A tryptophan in a loop of a sugar aldolase from Enterobacterales is the most distinctive residue of the site addressed here by a nanobody (VHH). All structures and binding outcomes are computed, not measured.

Target sequence, possibly a single domain of the enzyme: MTTLAKEEHALREEMIRIAASFFQRGYATGSAGNLSLLLPDGNILATPTGSCLGNLDPQRLSKVDPQGEWLSGDKPSKEVRFHLALYRNNPCCKAVVHLHSTWSTALSCLEGLDPQNVIRPFYPPMW

Starting binder: QVQLQESGGGLVQPGGSLRLSCAASGSISSLFRMGWYRQDPGKGRELVALIYRRGYLEYAGSVKGRFTISRDNAKNTVYLEMSSLKPEDTAVYYCNADRGSIDEPDVDFWGQGTQVTVSS

The predicted pose of the binder on its target:
């Protein structure tokens, strides 16, 4: 297993843990919400269309390139295009989370993978 | 508006080999994943193998090492090379093609199926 393959494997497992934390804390229910992580190879892991953050399979996560082409895994959430825009406009962004709640919908860039630091209120997209 | 035409099925003895083909036509530039599923009577379709446009491959554990999926881009055809066939591989094999672009409709396409029978 190559160094990049080992790093990707670890990030797939970490993505599962992060998504489960959001689900357990009630930030996402059912199939609402989606998450993505930047890989060392410049590609992106994303939650598949229709998936539940509390029940992800690390082997079925969607892999897409920076332009949104589906590379492997299950079909990516169509909302991943908003994640891609955040990565392009925020070079320090390492993860993007999109949450739905009774009170609000939020899209956040994360500079790290710490679930406790998941909601920097924003870098609002530069528009 | 994608049509998939399978061929290559048939009757083979255990340990034998077959090559399935799936020719795609129509609006094929939007296809990001193609592959093979199989179905026993009375059961759901089981994944066999997938090939993604950028060359990634996936196999079901039950066929890994015995089956090889490949693509001829010039003919828009995906192949399944099956070797060391077992009676358990007996099924109708279906070609599947799927759109993966976030800008495309969420629709996949199926062929009509080709029978593979492994029996002495």
């Amino acid at each position: 297993m190559t160094t990049l393959a080992k790093e990707e494997h670890a990030l797939r497992e970490e993505m599962i843990r992060i998504a489960a934390s959001f689900f357990q804390r009630g930030y996402a229910t059912g199939s609402a919400g989606n998450l993505s992580l930047l890989l060392p190879d410049g590609n992106i892991l994303a939650t598949p269309t229709g998936s539940c953050l509390g029940n992800l399979d690390p082997q079925r996560l969607s892999k897409v390139d920076p332009q949104g082409e589906w590379l492997s895994g299950d079909k990516p959430s169509k909302e991943v295009r908003f994640h891609l825009a955040l990565y392009r406009n925020n070079p320090c962004c390492k993860a993007v989370v999109h949450l739905h709640s009774t009170w609000s919908t939020a899209l956040s860039c994360l500079e790290g993978l710490d679930p406790q630091n998941v909601i920097r209120p924003f870098y609002p997209p530069m528009w | 508006q994608v049509q998939l035409q399978e061929s290559g099925g048939g009757l083979v003895q255990p340990g034998g080999s077959l090559r399935l083909s799936c020719a795609a036509s129509g609006s094929i530039s939007s296809l990001f994943r193609m592959g093979w599923y199989r179905q026993d009577p009375g059961k759901g379709r089981e994944l066999v193998a997938l090939i993604y446009r950028r060359g990634y491959l996936e196999y079901a554990g039950s066929v890994k090492g015995r089956f090889t999926i490949s693509r001829d881009n010039a003919k828009n055809t995906v192949y399944l090379e099956m070797s060391s066939l077992k009676p358990e591989d007996t099924a109708v094999y279906y070609c599947n093609a799927d759109r993966g672009s976030i800008d495309e409709p969420d629709v996949d396409f199926w062929g009509q199926g080709t029978q593979v029978t492994v029996s002495s």

Numbering is sequential along each chain and follows no antibody scheme. Initially, binder F32, R33, Y52 and D98 surround the tryptophan, target W70. CDR2 also covers target L71 and S72 and forms salt bridges with R60, D65 and E69, while CDR3 reaches target K75, V80 and R81. Each variant is made from, and compared with, the best design so far, termed the parent sequence.

R33Q, D98E and I102P together: a worse predicted binder. In the parent sequence, binder R33 and D98 lie against target W70, D98 pairs with target K75, and I102 touches target V80. The variant cannot be placed reliably on the target, and no single replacement can be blamed.

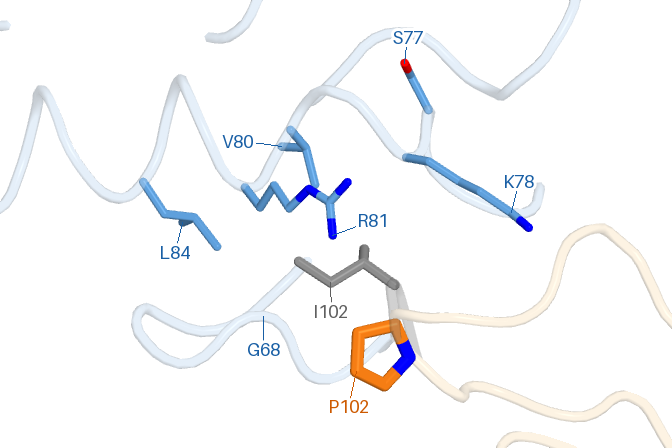
I102P overlaid on the parent pose near target G68, S77, K78, V80, R81 and L84, with the old side chain gray, the new one orange and target residues blue. Only one of the repeated predictions is pictured each time, with dashes for its possible hydrogen bonds; the text counts only contacts that most of the models share.

D103E is expected to weaken binding. Binder D103 forms a salt bridge with target R81. Glutamate keeps the charge but adds a methylene group, which may fit poorly in this version of CDR3, although the binding mode is too uncertain to confirm this.

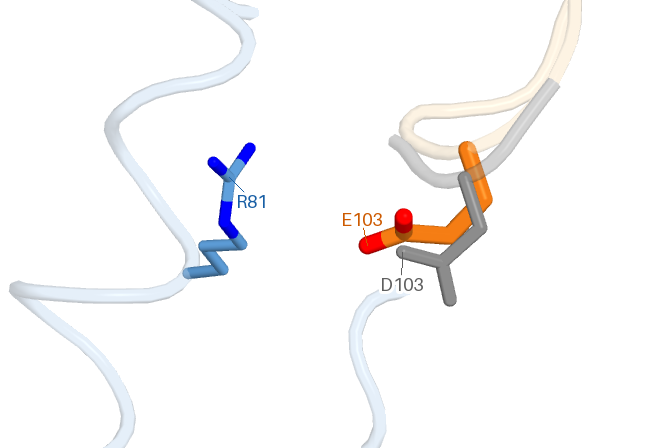
D103E beside target R81.

The binder is altered by F32V. Its predicted grip on the target is thereby greatly tightened, and the replacement is carried forward. In CDR1, phenylalanine contacts target E69 and W70, whereas valine meets only W70. A compact hydrophobic group may fit the indole better without crowding the neighbouring carboxylate.

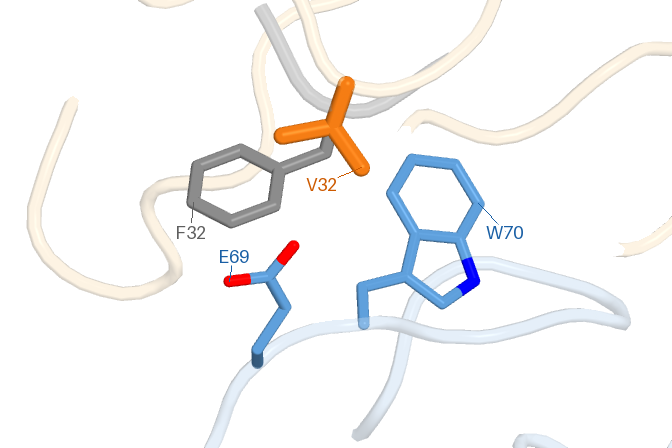
F32V with target E69 and W70.

R33H: a far worse predicted binder. This CDR1 arginine rests against target W70, and with histidine no dependable complex emerges. The shorter, mostly neutral ring probably cannot reproduce the contact that a long cationic side chain makes with an indole.

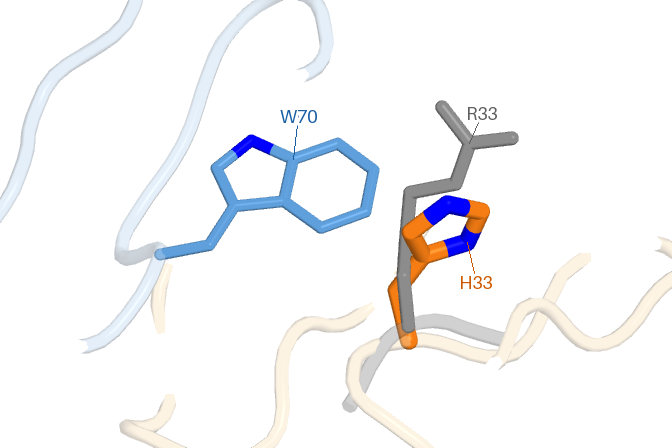
R33H overlaid on the parent pose beside target W70.

The combination of V32P, Y52F and D98W is expected to weaken binding sharply. Binder P32 loses steady contact with target W70, F52 gives up a hydrogen bond to the target G73 backbone, and W98 touches W70 but cannot form the salt bridge with target K75. New polar contacts from binder S101 and D106 to target K78 apparently do not compensate.

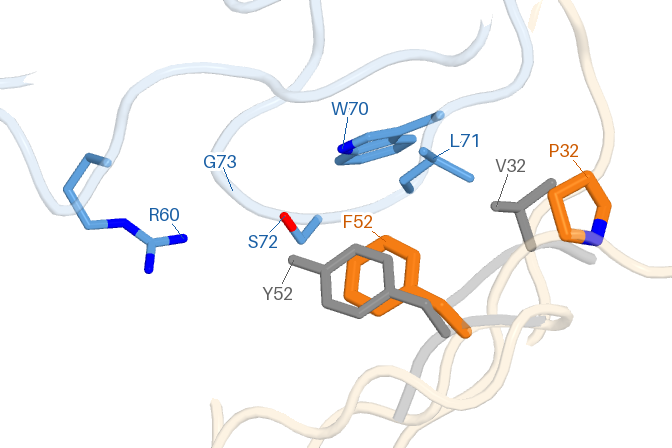
Y52F and V32P with target R60, W70, L71, S72 and G73.

The binder is altered by Y52F alone. Its modelled grip tightens, and this variant becomes the parent sequence. The CDR2 ring still lies across target W70, L71 and S72, without the hydrogen bond to G73. That bond may not repay the cost of stripping water from the hydroxyl. The preceding loss therefore probably involves V32P, D98W or both.

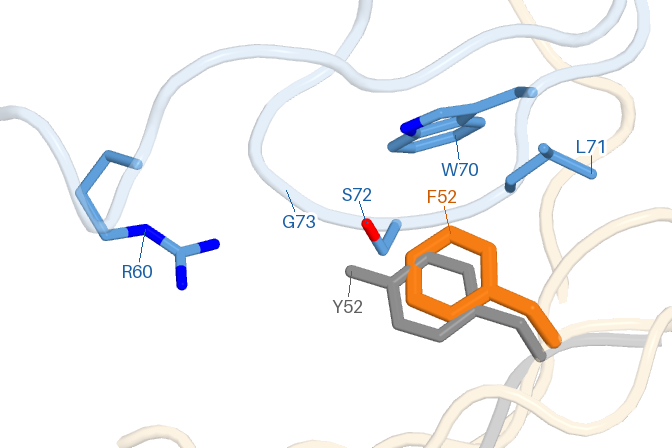
Y52F with target R60, W70, L71, S72 and G73.

S101G: essentially no change in predicted binding, so the parent sequence stands. This CDR3 serine only grazes target K78, and glycine grazes K78 and W70, suggesting that the side chain contributes little.

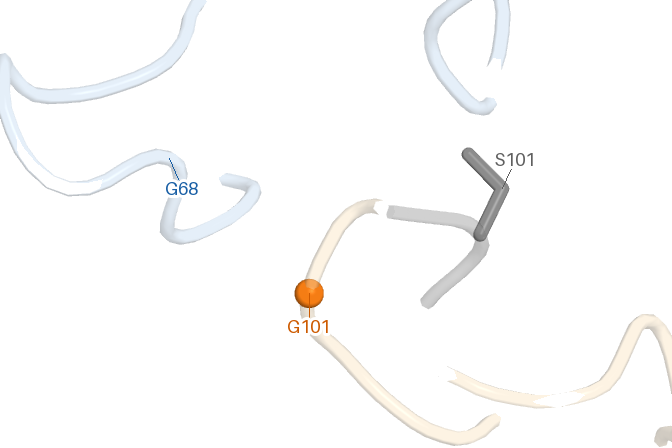
S101G near target G68, with the parent binder overlaid on the variant's pose.

S101I is expected to leave binding about as it is, and is not retained. A marginal contact with target K78 gives way to one with K75, and binder Y56 loses its hydrogen bond to target K63. The added hydrophobic bulk seems to find little surface to bury.

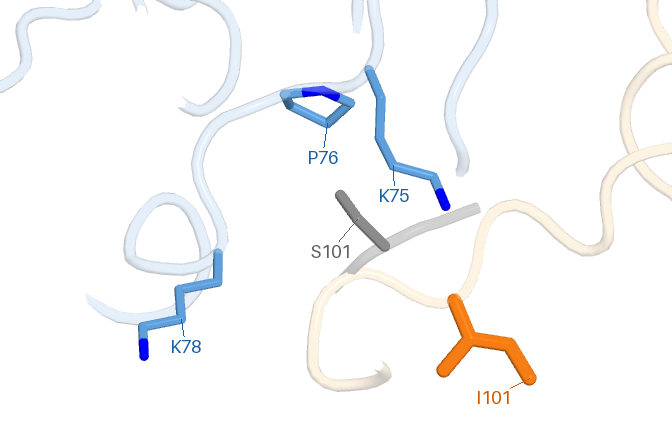
S101I with target K75, P76 and K78.

The binder is altered by F52R, S101D and D106E. Its predicted grip is greatly loosened, and its position becomes uncertain. Arginine puts a charge where phenylalanine covered target W70, L71 and S72, a plausible cause. The new acid near target K78 and the lengthened partner of target K75 may also contribute.

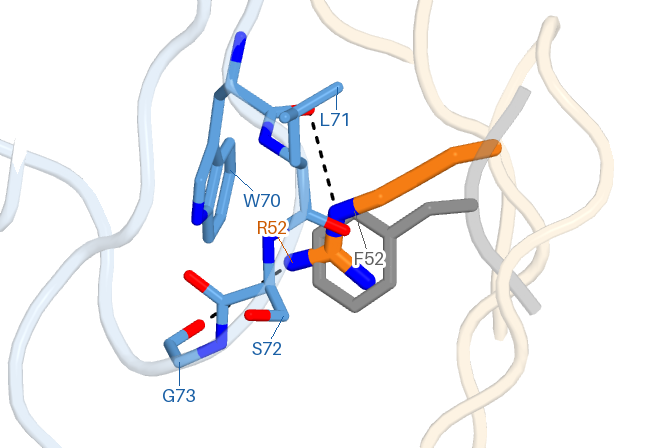
F52R with target W70, L71, S72 and G73.

Y56D: a worse predicted binder. This CDR2 tyrosine lies against target K63, L71 and S72 and hydrogen-bonds to K63, whereas aspartate scarcely reaches L71 and S72. Since the hydrogen bond disappears at no evident cost with S101I, the ring's coverage is probably the more important loss.

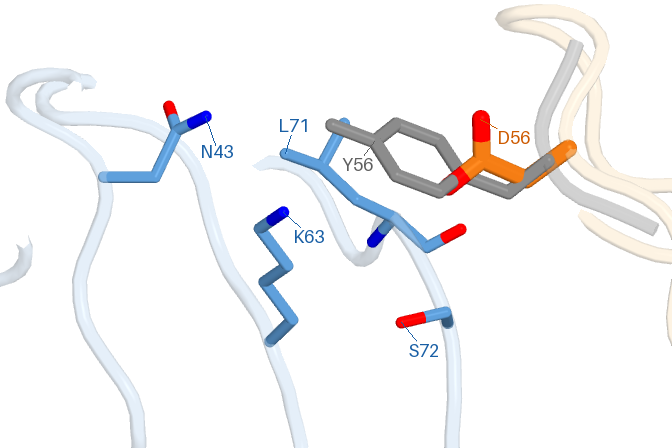
Y56D with target N43, K63, L71 and S72.

R33Y is expected to weaken binding severely. The arginine that touches target W70 is again replaced by a ring, and again no reliable arrangement is found. Aromatic character alone seems no substitute for arginine's flexibility or charge.

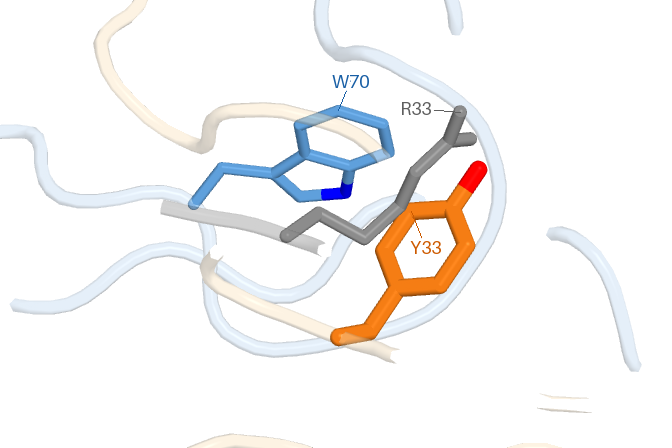
R33Y beside target W70.

The binder is altered by D98L, S101G and D103E. Its modelled grip tightens, and all three replacements enter the parent sequence. Leucine gives up the salt bridge to target K75 but offers W70 a nonpolar neighbour. K75 keeps binder D106 as a partner and gains backbone hydrogen bonds with binder G101 and E104. Binder D103 has no steady contact by this stage, whereas E103 lies along target R81 and forms a salt bridge with it. Binder I102 also gains contact with target K78, while binder R33 leaves W70 and Y56 loses its hydrogen bond to target K63. CDR3 appears to settle differently as a unit, which may explain why D103E is accommodated here despite its earlier result; no single replacement can be credited.

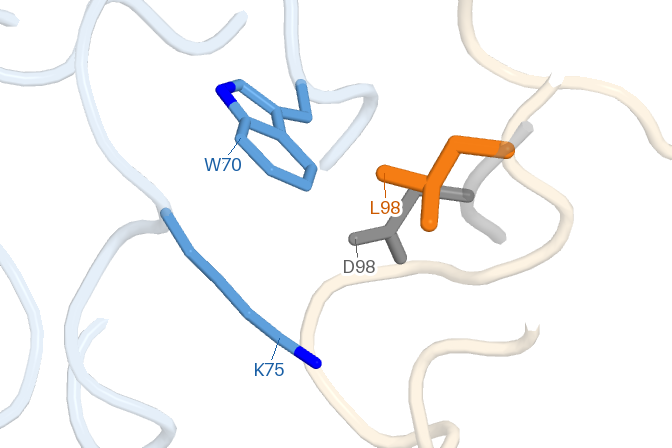
D98L with target W70 and K75.

F52Y, I102M and D106Q together: a far worse predicted binder. Tyrosine regains the hydrogen bond to target G73 but loses contact with W70. Methionine keeps target G68, P76 and V80 but not K78, and neutral glutamine only brushes W70 and K75, ending the K75 salt bridge. Any of these losses could contribute.

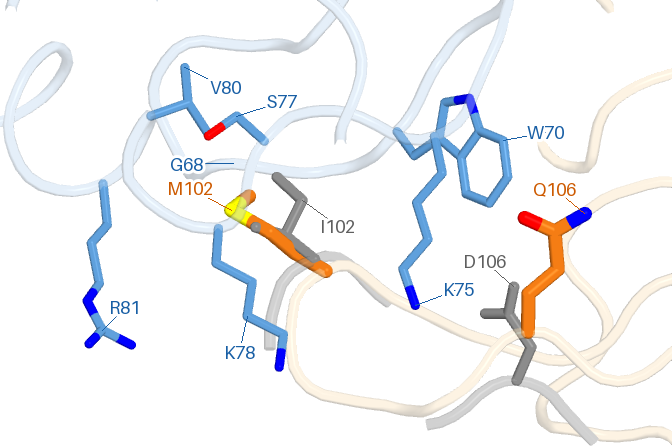
I102M and D106Q with target G68, W70, K75, S77, K78, V80 and R81.

Y59W is expected to leave binding essentially as is, and is not adopted. Neither ring at this CDR2 position makes a lasting contact with the target, consistent with a location outside the interface.

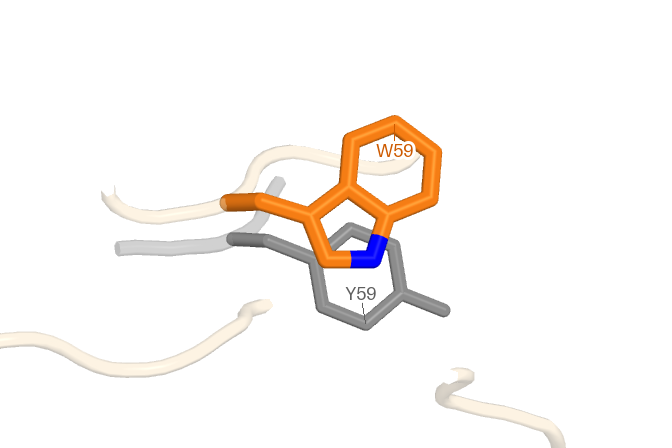
Y59W, with no target residue close enough to be drawn.

The binder is altered by F52G, R54K and E103D. Its predicted grip is greatly loosened, with no trustworthy placement on the target. Glycine removes the ring covering target W70, L71 and S72. Lysine replaces an arginine that bridges target D65 and E69 and touches L71, and aspartate shortens the partner of target R81. These effects cannot be separated.

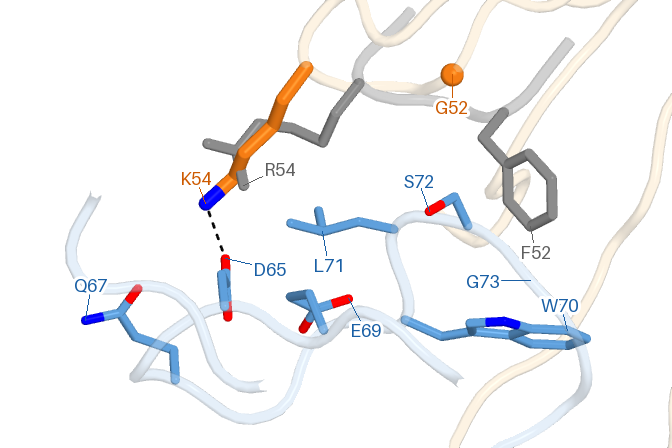
R54K and F52G with target D65, Q67, E69, W70, L71, S72 and G73.

G101A: no appreciable change in predicted binding, so glycine stays. The backbone hydrogen bond to target K75 persists, as suits an interaction that needs no side chain, while binder I102 trades contact with target G68 for W70.

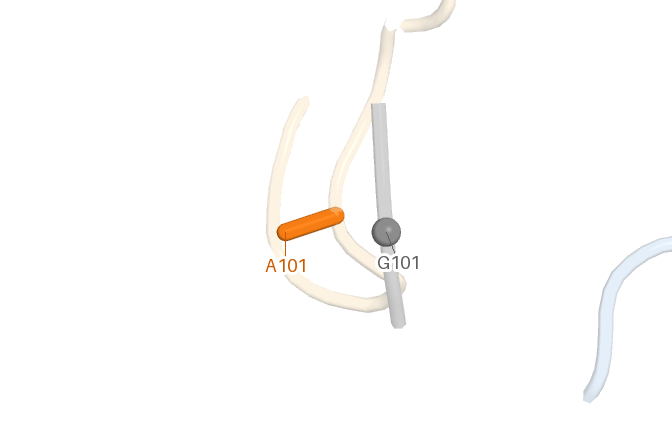
G101A, with no target residue near enough to be shown.

The best design carries F32V, Y52F, D98L, S101G and D103E. It is predicted to bind far better than the starting binder, through a confidently modelled interface.

Final binder: QVQLQESGGGLVQPGGSLRLSCAASGSISSLVRMGWYRQDPGKGRELVALIFRRGYLEYAGSVKGRFTISRDNAKNTVYLEMSSLKPEDTAVYYCNALRGGIEEPDVDFWGQGTQVTVSS

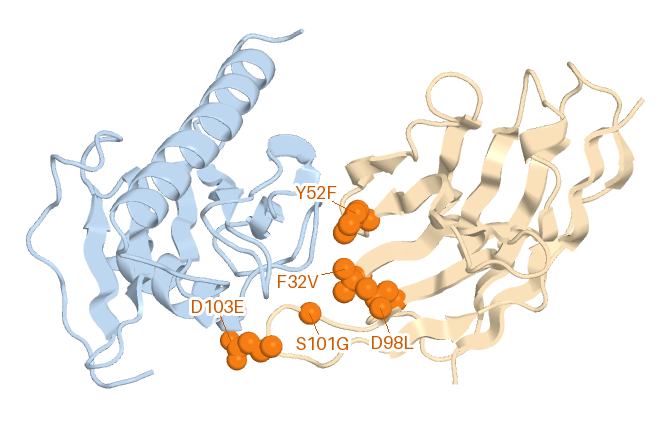
The final complex, with the target pale blue, the binder pale orange and side chains that differ from the start as orange spheres.

The predictions favor a nonpolar surround for target W70: compact valine at binder position 32, phenylalanine at 52 and, as part of the combined CDR3 change, leucine at 98. Binder Y56 extends the aromatic cover over target K63, L71 and S72, and I102 supplies a branched hydrophobic contact with target G68, P76, K78 and V80. Complementary charges border this core, though their individual contributions are largely untested: binder R53 and R54 meet target E69, with R54 also reaching D65, and binder E58, E103 and D106 meet target R60, R81 and K75, respectively. Binder position 101 tolerates several uncharged side chains, and enlarging the ring at 59 offers nothing. The predictions disfavor histidine or tyrosine in place of binder R33, a short acid at 56, and lengthening residue 103 alone in the starting design. Charging or removing the ring at 52, placing proline at 32 or 102, and altering D106 also appear best avoided, although that evidence comes only from combined replacements.